# Substitutions at the interface of a nanobody with a methyltransferase domain

The target is a bacterial methylated-DNA-[protein]-cysteine S-methyltransferase DNA binding domain-containing protein.

Target sequence: MNDFFEQVYAIVGKIPYGKVVSYGEISWMLGRPRSAREVGRAMRFCPEKLPCHRVVRADGSITGDSHAEVRKILLENEGITFLPGGRVDMKTHRWSG

Starting nanobody, numbered sequentially along the chain: QVQLVESGGGLVQAGASLRLSCAASGSIFDYPEYDIGWYRQAPGKQRELVAAILFSTDKTNYADSVKGRFTISRDRAKNMVYLQMNSLKPEDTAVYYCNFNDNDEDDSYESWGQGTQVTVSS

A model of the two together, with the target as the first chain:
């Protein structure tokens, strides 16, 4: 049982449709600044029922693992726009919590 | 590569106020993932985070010992971060450091200022 991971997943479940948030911003929402790396570790095990695709890197890039294209499609289906070069338009779609 | 310069420290009486300033080099304020924080270290104590501000949302974080007395803020136009310290107590005596963090998800980078002494006499 990892209380930090469960706190991360609670935040992920609150991210609204059509919005995104960065790993670092989640750490700050939890009152644990500078824990973006630990949030990233939690996201590796993000439950499938949660909107895990709404968590992106701070610069709007999507982590380039085997599921990156699926996450991009999921975001596009929510109306999220991408800048030239393939980064999420964070200015438009950032969730402030 | 990121340079930080603190100012505003000094010797004051208990109950007084001080405002610390941190000037930051470059265009770091254009990067929403970055944060600047104030740490302090008293002799024989561990360095502790006092206050920090995240650039994307201006969300702040405070140590419990300073909540309600200290306020962190920034002036984007001047590339400055401030720590307003009110109702100072002798226990606030420490060297205060401005600290930058890039919040990289893989391997974060920090930069530290030189420190400024705050001494609160009873």
């Amino acid at each position: 049982m990892n209380d930090f991971f469960e706190q991360v997943y609670a935040i992920v479940g609150k991210i609204p449709y059509g919005k995104v948030v960065s790993y670092g911003e989640i750490s700050w929402m939890l009152g644990r600044p500078r824990s973006a790396r630990e949030v990233g570790r939690a996201m590796r095990f993000c439950p499938e029922k949660l909107p895990c695709h709404r968590v992106v890197r701070a610069d709007g890039s999507i982590t380039g693992d085997s599921h990156a294209e699926v996450r991009k499609i999921l975001l596009e289906n929510e109306g999220i726009t991408f800048l030239p070069g393939g980064r999420v338009d964070m200015k438009t779609h950032r969730w402030s919590g | 590569q990121v340079q930080l310069v603190e100012s505003g420290g000094g010797l004051v009486q208990a109950g007084a106020s001080l405002r610390l300033s941190c000037a930051a080099s470059g265009s770091i304020f254009d990067y929403p993932e970055y944060d600047i924080g104030w740490y302090r270290q008293a002799p024989g104590k561990q360095r502790e985070l006092v206050a920090a501000i995240l650039f994307s949302t201006d969300k702040t974080n405070y140590a419990d010992s300073v909540k309600g007395r200290f306020t962190i803020s920034r002036d984007r136009a001047k590339n400055m971060v401030y720590l307003q310290m009110n109702s100072l107590k002798p226990e606030d005596t420490a060297v205060y450091y401005c600290n930058f963090n890039d919040n990289d998800e893989d391997d974060s980078y920090e930069s530290w200022g030189q420190g400024t002494q705050v001494t609160v006499s009873s």

Every structure described here, and every gain, loss or lack of change, is computed rather than measured.

1. The first variant combines A52S, I53S, L54I and T60V in CDR2, and it greatly underperforms the starting design in silico. Originally, binder A52 and L54 rest against target W28, with L54 also meeting target E25, while I53 and T60 only graze the tryptophan. The variant cannot be placed reliably on the target, and this comparison cannot divide the blame among its substitutions.

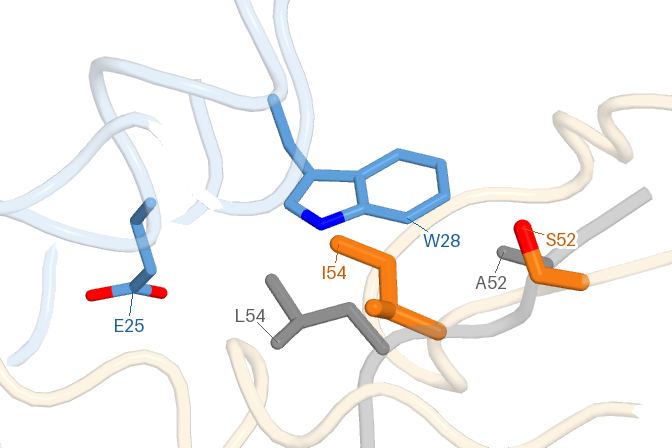
L54I and A52S beside target E25 and W28, with old side chains in gray, new ones in orange and target residues in blue. Each close-up shows one of several predicted models, with close polar atoms joined by dashes; the text follows the consensus of the predictions, so the two can differ.

2. With E105D in CDR3, the modelled interface deteriorates. Binder E105 lies against target Y23 and R57, forms a salt bridge with that arginine and hydrogen-bonds to the backbone of target A58. Aspartate keeps the charge but is one methylene shorter, which may fit this surface less well. No dependable binding geometry emerges.

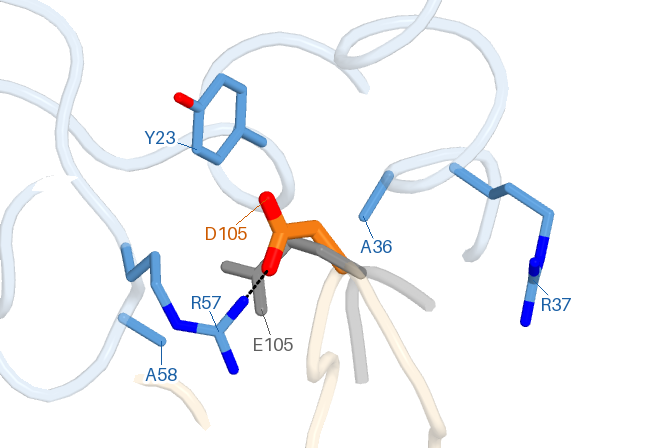
E105D with target Y23, A36, R37, R57 and A58.

3. A52S alone underperforms the starting design by a wide margin in silico. The alanine methyl group sits against target W28, and adding a hydroxyl is enough to leave the binding mode unresolved. A plausible reason is the cost of burying a polar group against the indole ring without a good hydrogen-bond partner.

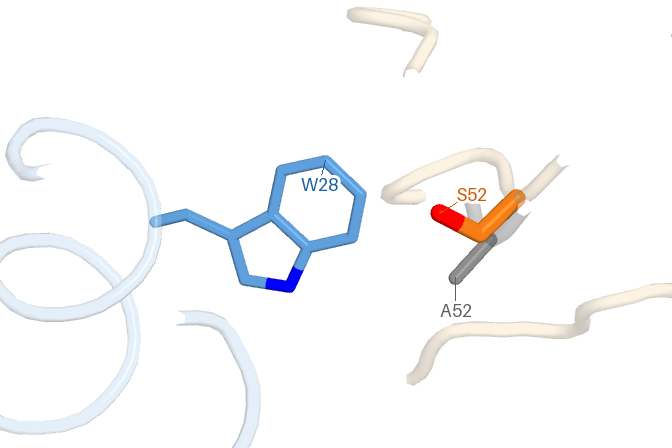
A52S beside target W28.

4. A52K also underperforms in silico, so the starting design remains the incumbent. A long, charged side chain replaces the methyl against target W28, and the complex is again uncertain. Since both serine and lysine fare badly, the site appears to prefer a compact nonpolar group.

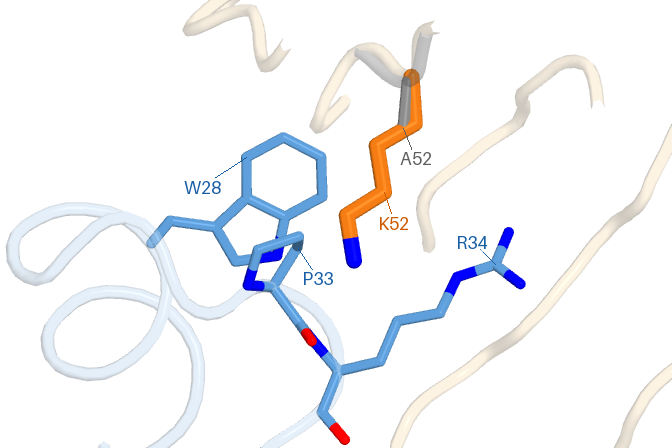
A52K, laid onto the earlier design's pose, with target W28, P33 and R34.

5. K59R improves the modelled interface, and this variant becomes the incumbent. Arginine retains the lysine's contacts with target W28 and M29, adding a salt bridge to target E25 and a hydrogen bond to the backbone of target S96. Its broad guanidinium group probably links acceptors that a single amine cannot span. Binder P32 also comes to rest against target R94.

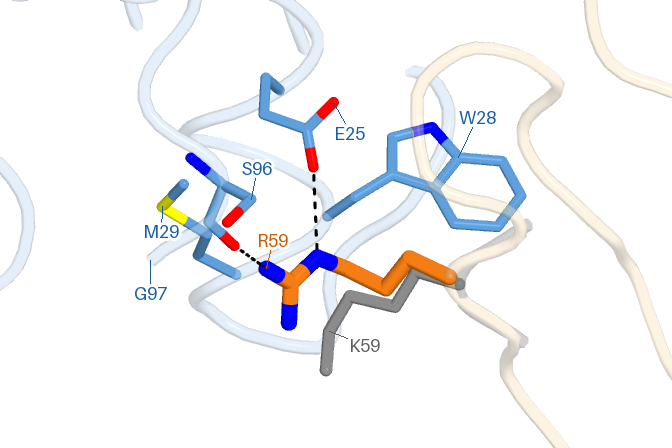
K59R with target E25, W28, M29, S96 and G97.

6. L54M performs about as well as the incumbent in silico and is not retained. Methionine preserves the leucine's contact with target W28 but not that with E25. Binder P32 shifts from target R94 to A58 and D59, and binder E33 gains a hydrogen bond to target S22. These gains may be offset as binder S56 loses its hydrogen bond to target E25 and binder T57 leaves target S96.

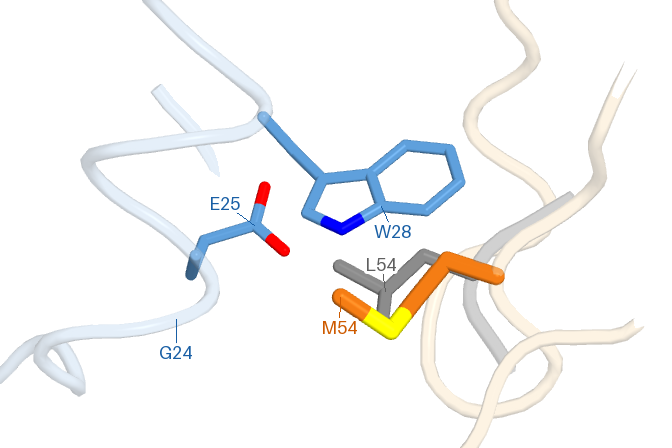
L54M with target G24, E25 and W28.

7. I53L leaves the modelled interface essentially unchanged, and the incumbent stands. Either isomer makes only glancing contact with target W28, so moving the branch point of this hydrophobic side chain probably matters little to the target.

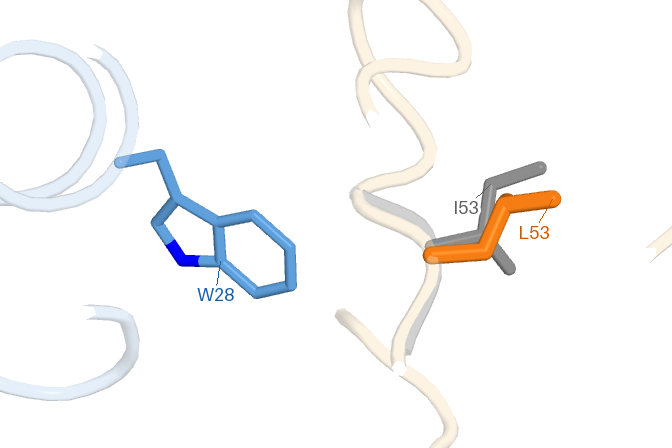
I53L beside target W28.

8. With G37L, the modelled interface deteriorates sharply. Binder G37 only brushes target R34, but that arginine is held by binder D35, Y39 and N99. The variant has no reliable placement, which suggests that leucine fills space the arginine needs or disturbs the nanobody's local structure.

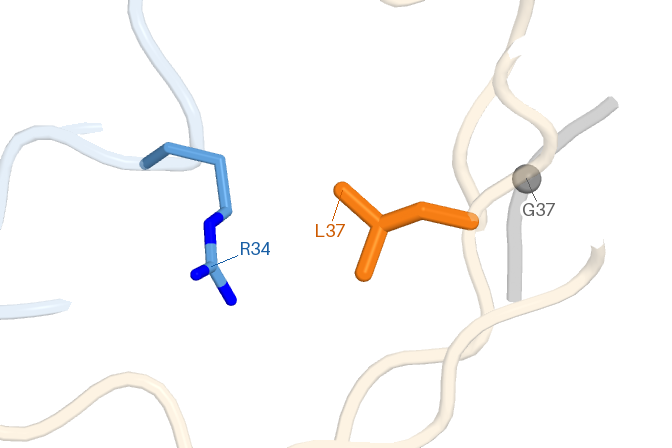
G37L beside target R34.

9. N103L underperforms the incumbent in silico. The asparagine lies at the margin of target W28, R34 and A36, whereas leucine settles against target G24 and A58, and binder D104 newly engages target R57 and A58. However, binder N99 loses its hydrogen bond to target R34, and binder E105 its packing with target Y23 and R57. The new contacts seem not to repay those displaced.

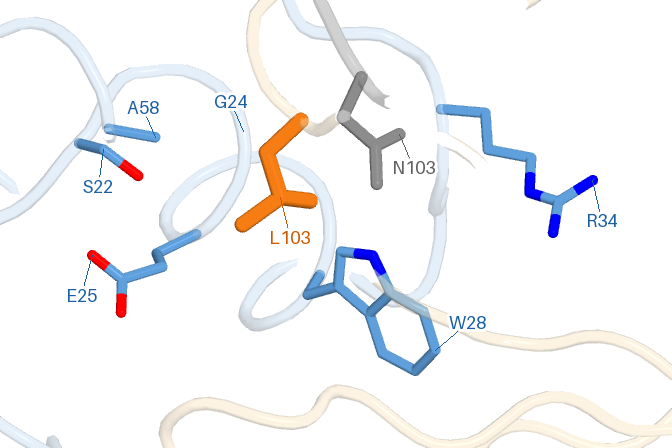
N103L with target S22, G24, E25, W28, R34 and A58.

10. T57H, N61I, N103Y and E110Q together cause a large deterioration of the modelled interface. In the incumbent, T57 touches target S96, N61 touches target P33, N103 is peripheral and E110 forms a salt bridge with target R34. Added bulk or the lost charge could be responsible, but the variant yields no trustworthy complex and no substitution is isolated.

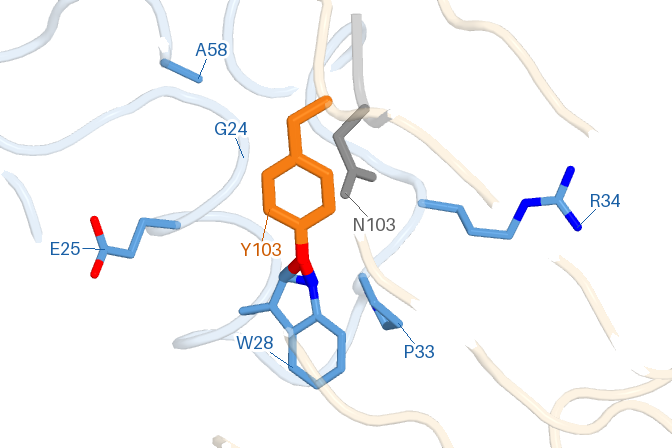
N103Y with target G24, E25, W28, P33, R34 and A58.

11. The variant carrying A52S, N99Q, F100H and N101I heavily underperforms in silico. It alters the contact with target W28 together with the surroundings of target R34, which N99 hydrogen-bonds, N101 lies against and F100 skims. Its position on the target is unresolved. A52S is already damaging alone, so the CDR3 substitutions cannot be judged separately.

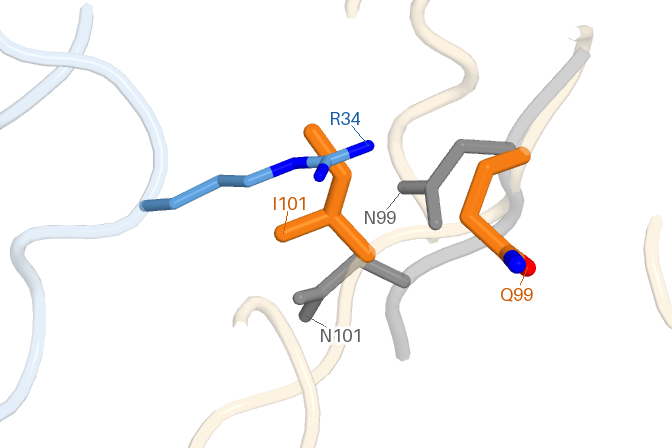
N101I and N99Q, laid onto the earlier design's pose, with target R34.

12. E33T in CDR1 outperforms the incumbent in silico and is carried forward with K59R. Glutamate merely rests on target A58. Threonine keeps that contact, meets target E25, and hydrogen-bonds to target R94 and the A58 backbone. A short, neutral side chain may suit a site near acidic E25 better than a carboxylate does. Elsewhere, binder N103 gains a hydrogen bond to target W28, while binder E105 loses its bond to A58.

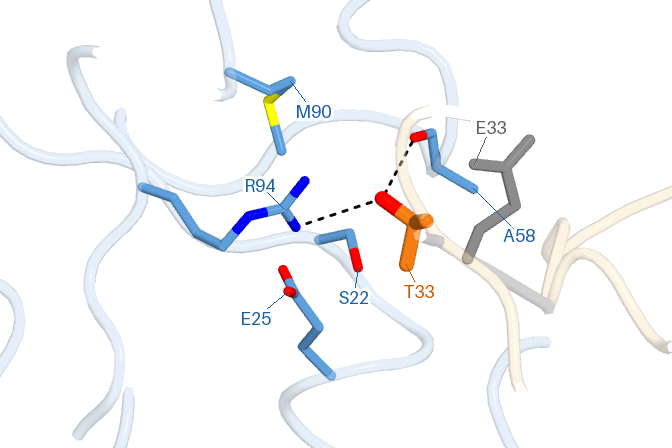
E33T with target S22, E25, A58, M90 and R94.

13. N101D makes the modelled interface deteriorate severely. Both residues lie against target R34, and the added charge produces no salt bridge. Binder D35 gains contacts with target W28 and R34, but binder P32 loses its backbone hydrogen bond to target R94, and binder T33 parts from target E25. These shifts do not readily explain so large a decline.

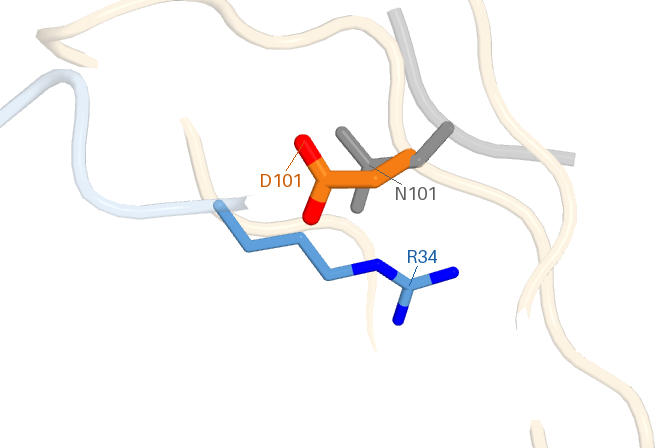
N101D beside target R34.

14. E105D, now tested alongside K59R and E33T, greatly underperforms the incumbent in silico. Here the glutamate stretches across target Y23, A36 and R57, pairing with the arginine's charge. Aspartate again gives no credible arrangement, perhaps because it offers less nonpolar surface and draws a carboxylate closer to Y23 and A36.

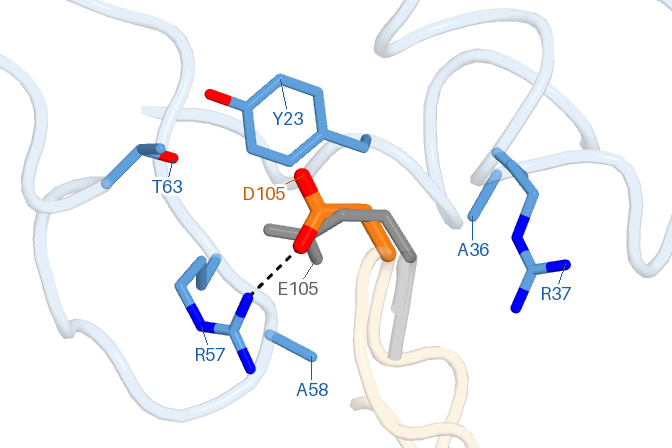
E105D with target Y23, A36, R37, R57, A58 and T63.

15. With F29L, N101D, D102I and D106E, the modelled interface improves, and all four enter the incumbent. Binder D101 now forms a salt bridge with target R34, while position 106 trades its salt bridge to target R57 for a hydrogen bond from its own backbone. Position 29 still makes no lasting contact, and position 102 still only grazes target A58. Binder Y31 and P32 gain contacts with target D59 and M90, respectively, although binder T33 loses its hydrogen bonds. No single substitution earns the credit, and the effect of N101D evidently depends on context.

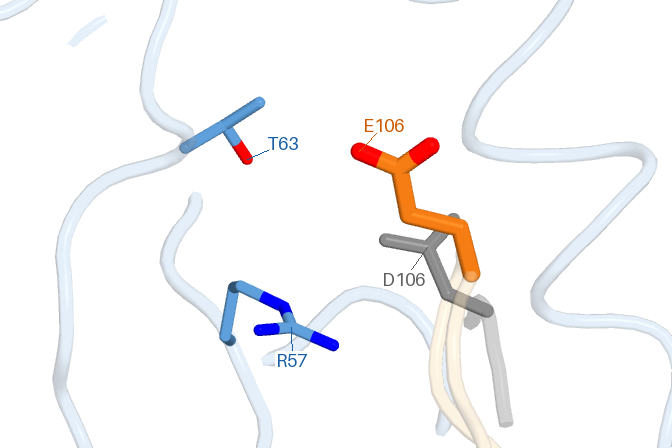
D106E with target R57 and T63.

16. D35H underperforms the new incumbent drastically in silico. The aspartate lies against target W28 and hydrogen-bonds to it, presumably at the indole NH. Histidine is larger and mostly neutral, and may be unable to reproduce that geometry. The variant has no well-defined binding mode.

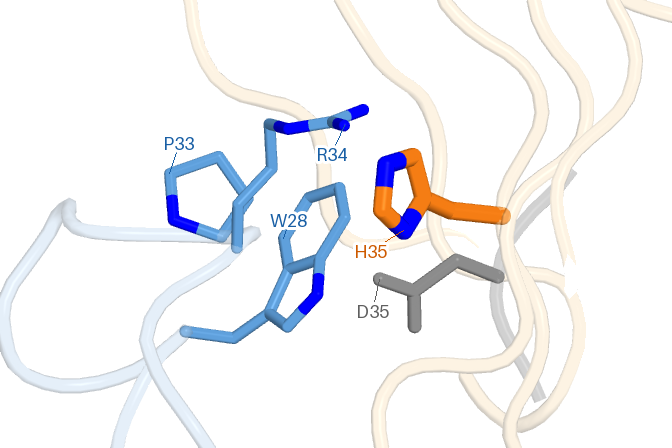
D35H with target W28, P33 and R34.

17. E105P improves the modelled interface and is retained. Glutamate contacts target Y23, G40 and R57, with a salt bridge to R57 and a hydrogen bond to target T63. Proline instead sits against target Y23 and A36, while binder E106 now lies along R57. Taken with E105D, this suggests that nonpolar contact matters more here than charge, and the ring may also steady CDR3.

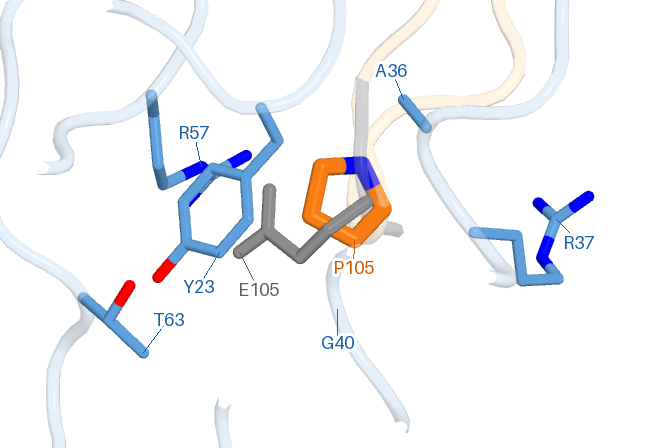
E105P with target Y23, A36, R37, G40, R57 and T63.

The best design overall is variant 17, which carries F29L, E33T, K59R, N101D, D102I, E105P and D106E. It far outperforms the starting design in silico, and its interface is predicted with confidence.

Final sequence: QVQLVESGGGLVQAGASLRLSCAASGSILDYPTYDIGWYRQAPGKQRELVAAILFSTDRTNYADSVKGRFTISRDRAKNMVYLQMNSLKPEDTAVYYCNFDINDPEDSYESWGQGTQVTVSS

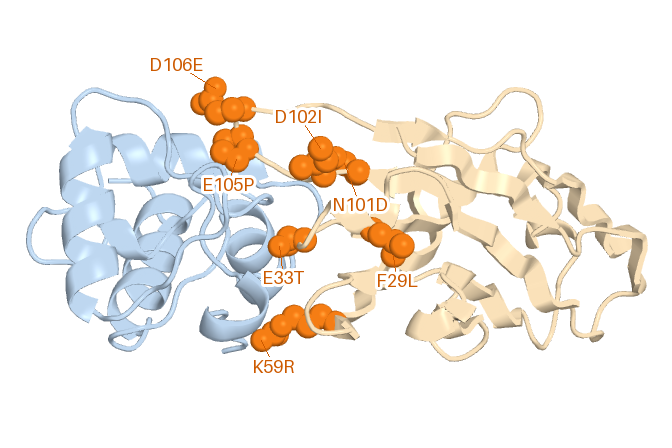
The whole final complex, with the target in pale blue, the binder in pale orange and side chains that differ from the start as orange spheres.

The predictions favor a binder that closely surrounds target W28 and R34. Against the tryptophan, they favor a small nonpolar A52, leucine or methionine at 54 and a hydrogen-bonding D35, with N61 alongside. The arginine is met by hydrogen bonds from binder Y39 and N99, with G37 probably leaving it room. Binder D101 adds a salt bridge there, but is favored only in the company of F29L, D102I and D106E.

Around this core, the predictions favor a short hydroxyl-bearing T33 against target A58 and R94, an R59 that reaches the backbone of target S96, and a nonpolar P105 against target Y23 and A36. In the final model, polar binder N103 bonds to target S27 and the backbone of S35 and A36, while acidic binder D104 pairs with target R57. The changes to avoid, on these predictions, are serine or lysine at 52, bulk at 37, histidine at 35, leucine at 103, aspartate at 105 and N101D on its own.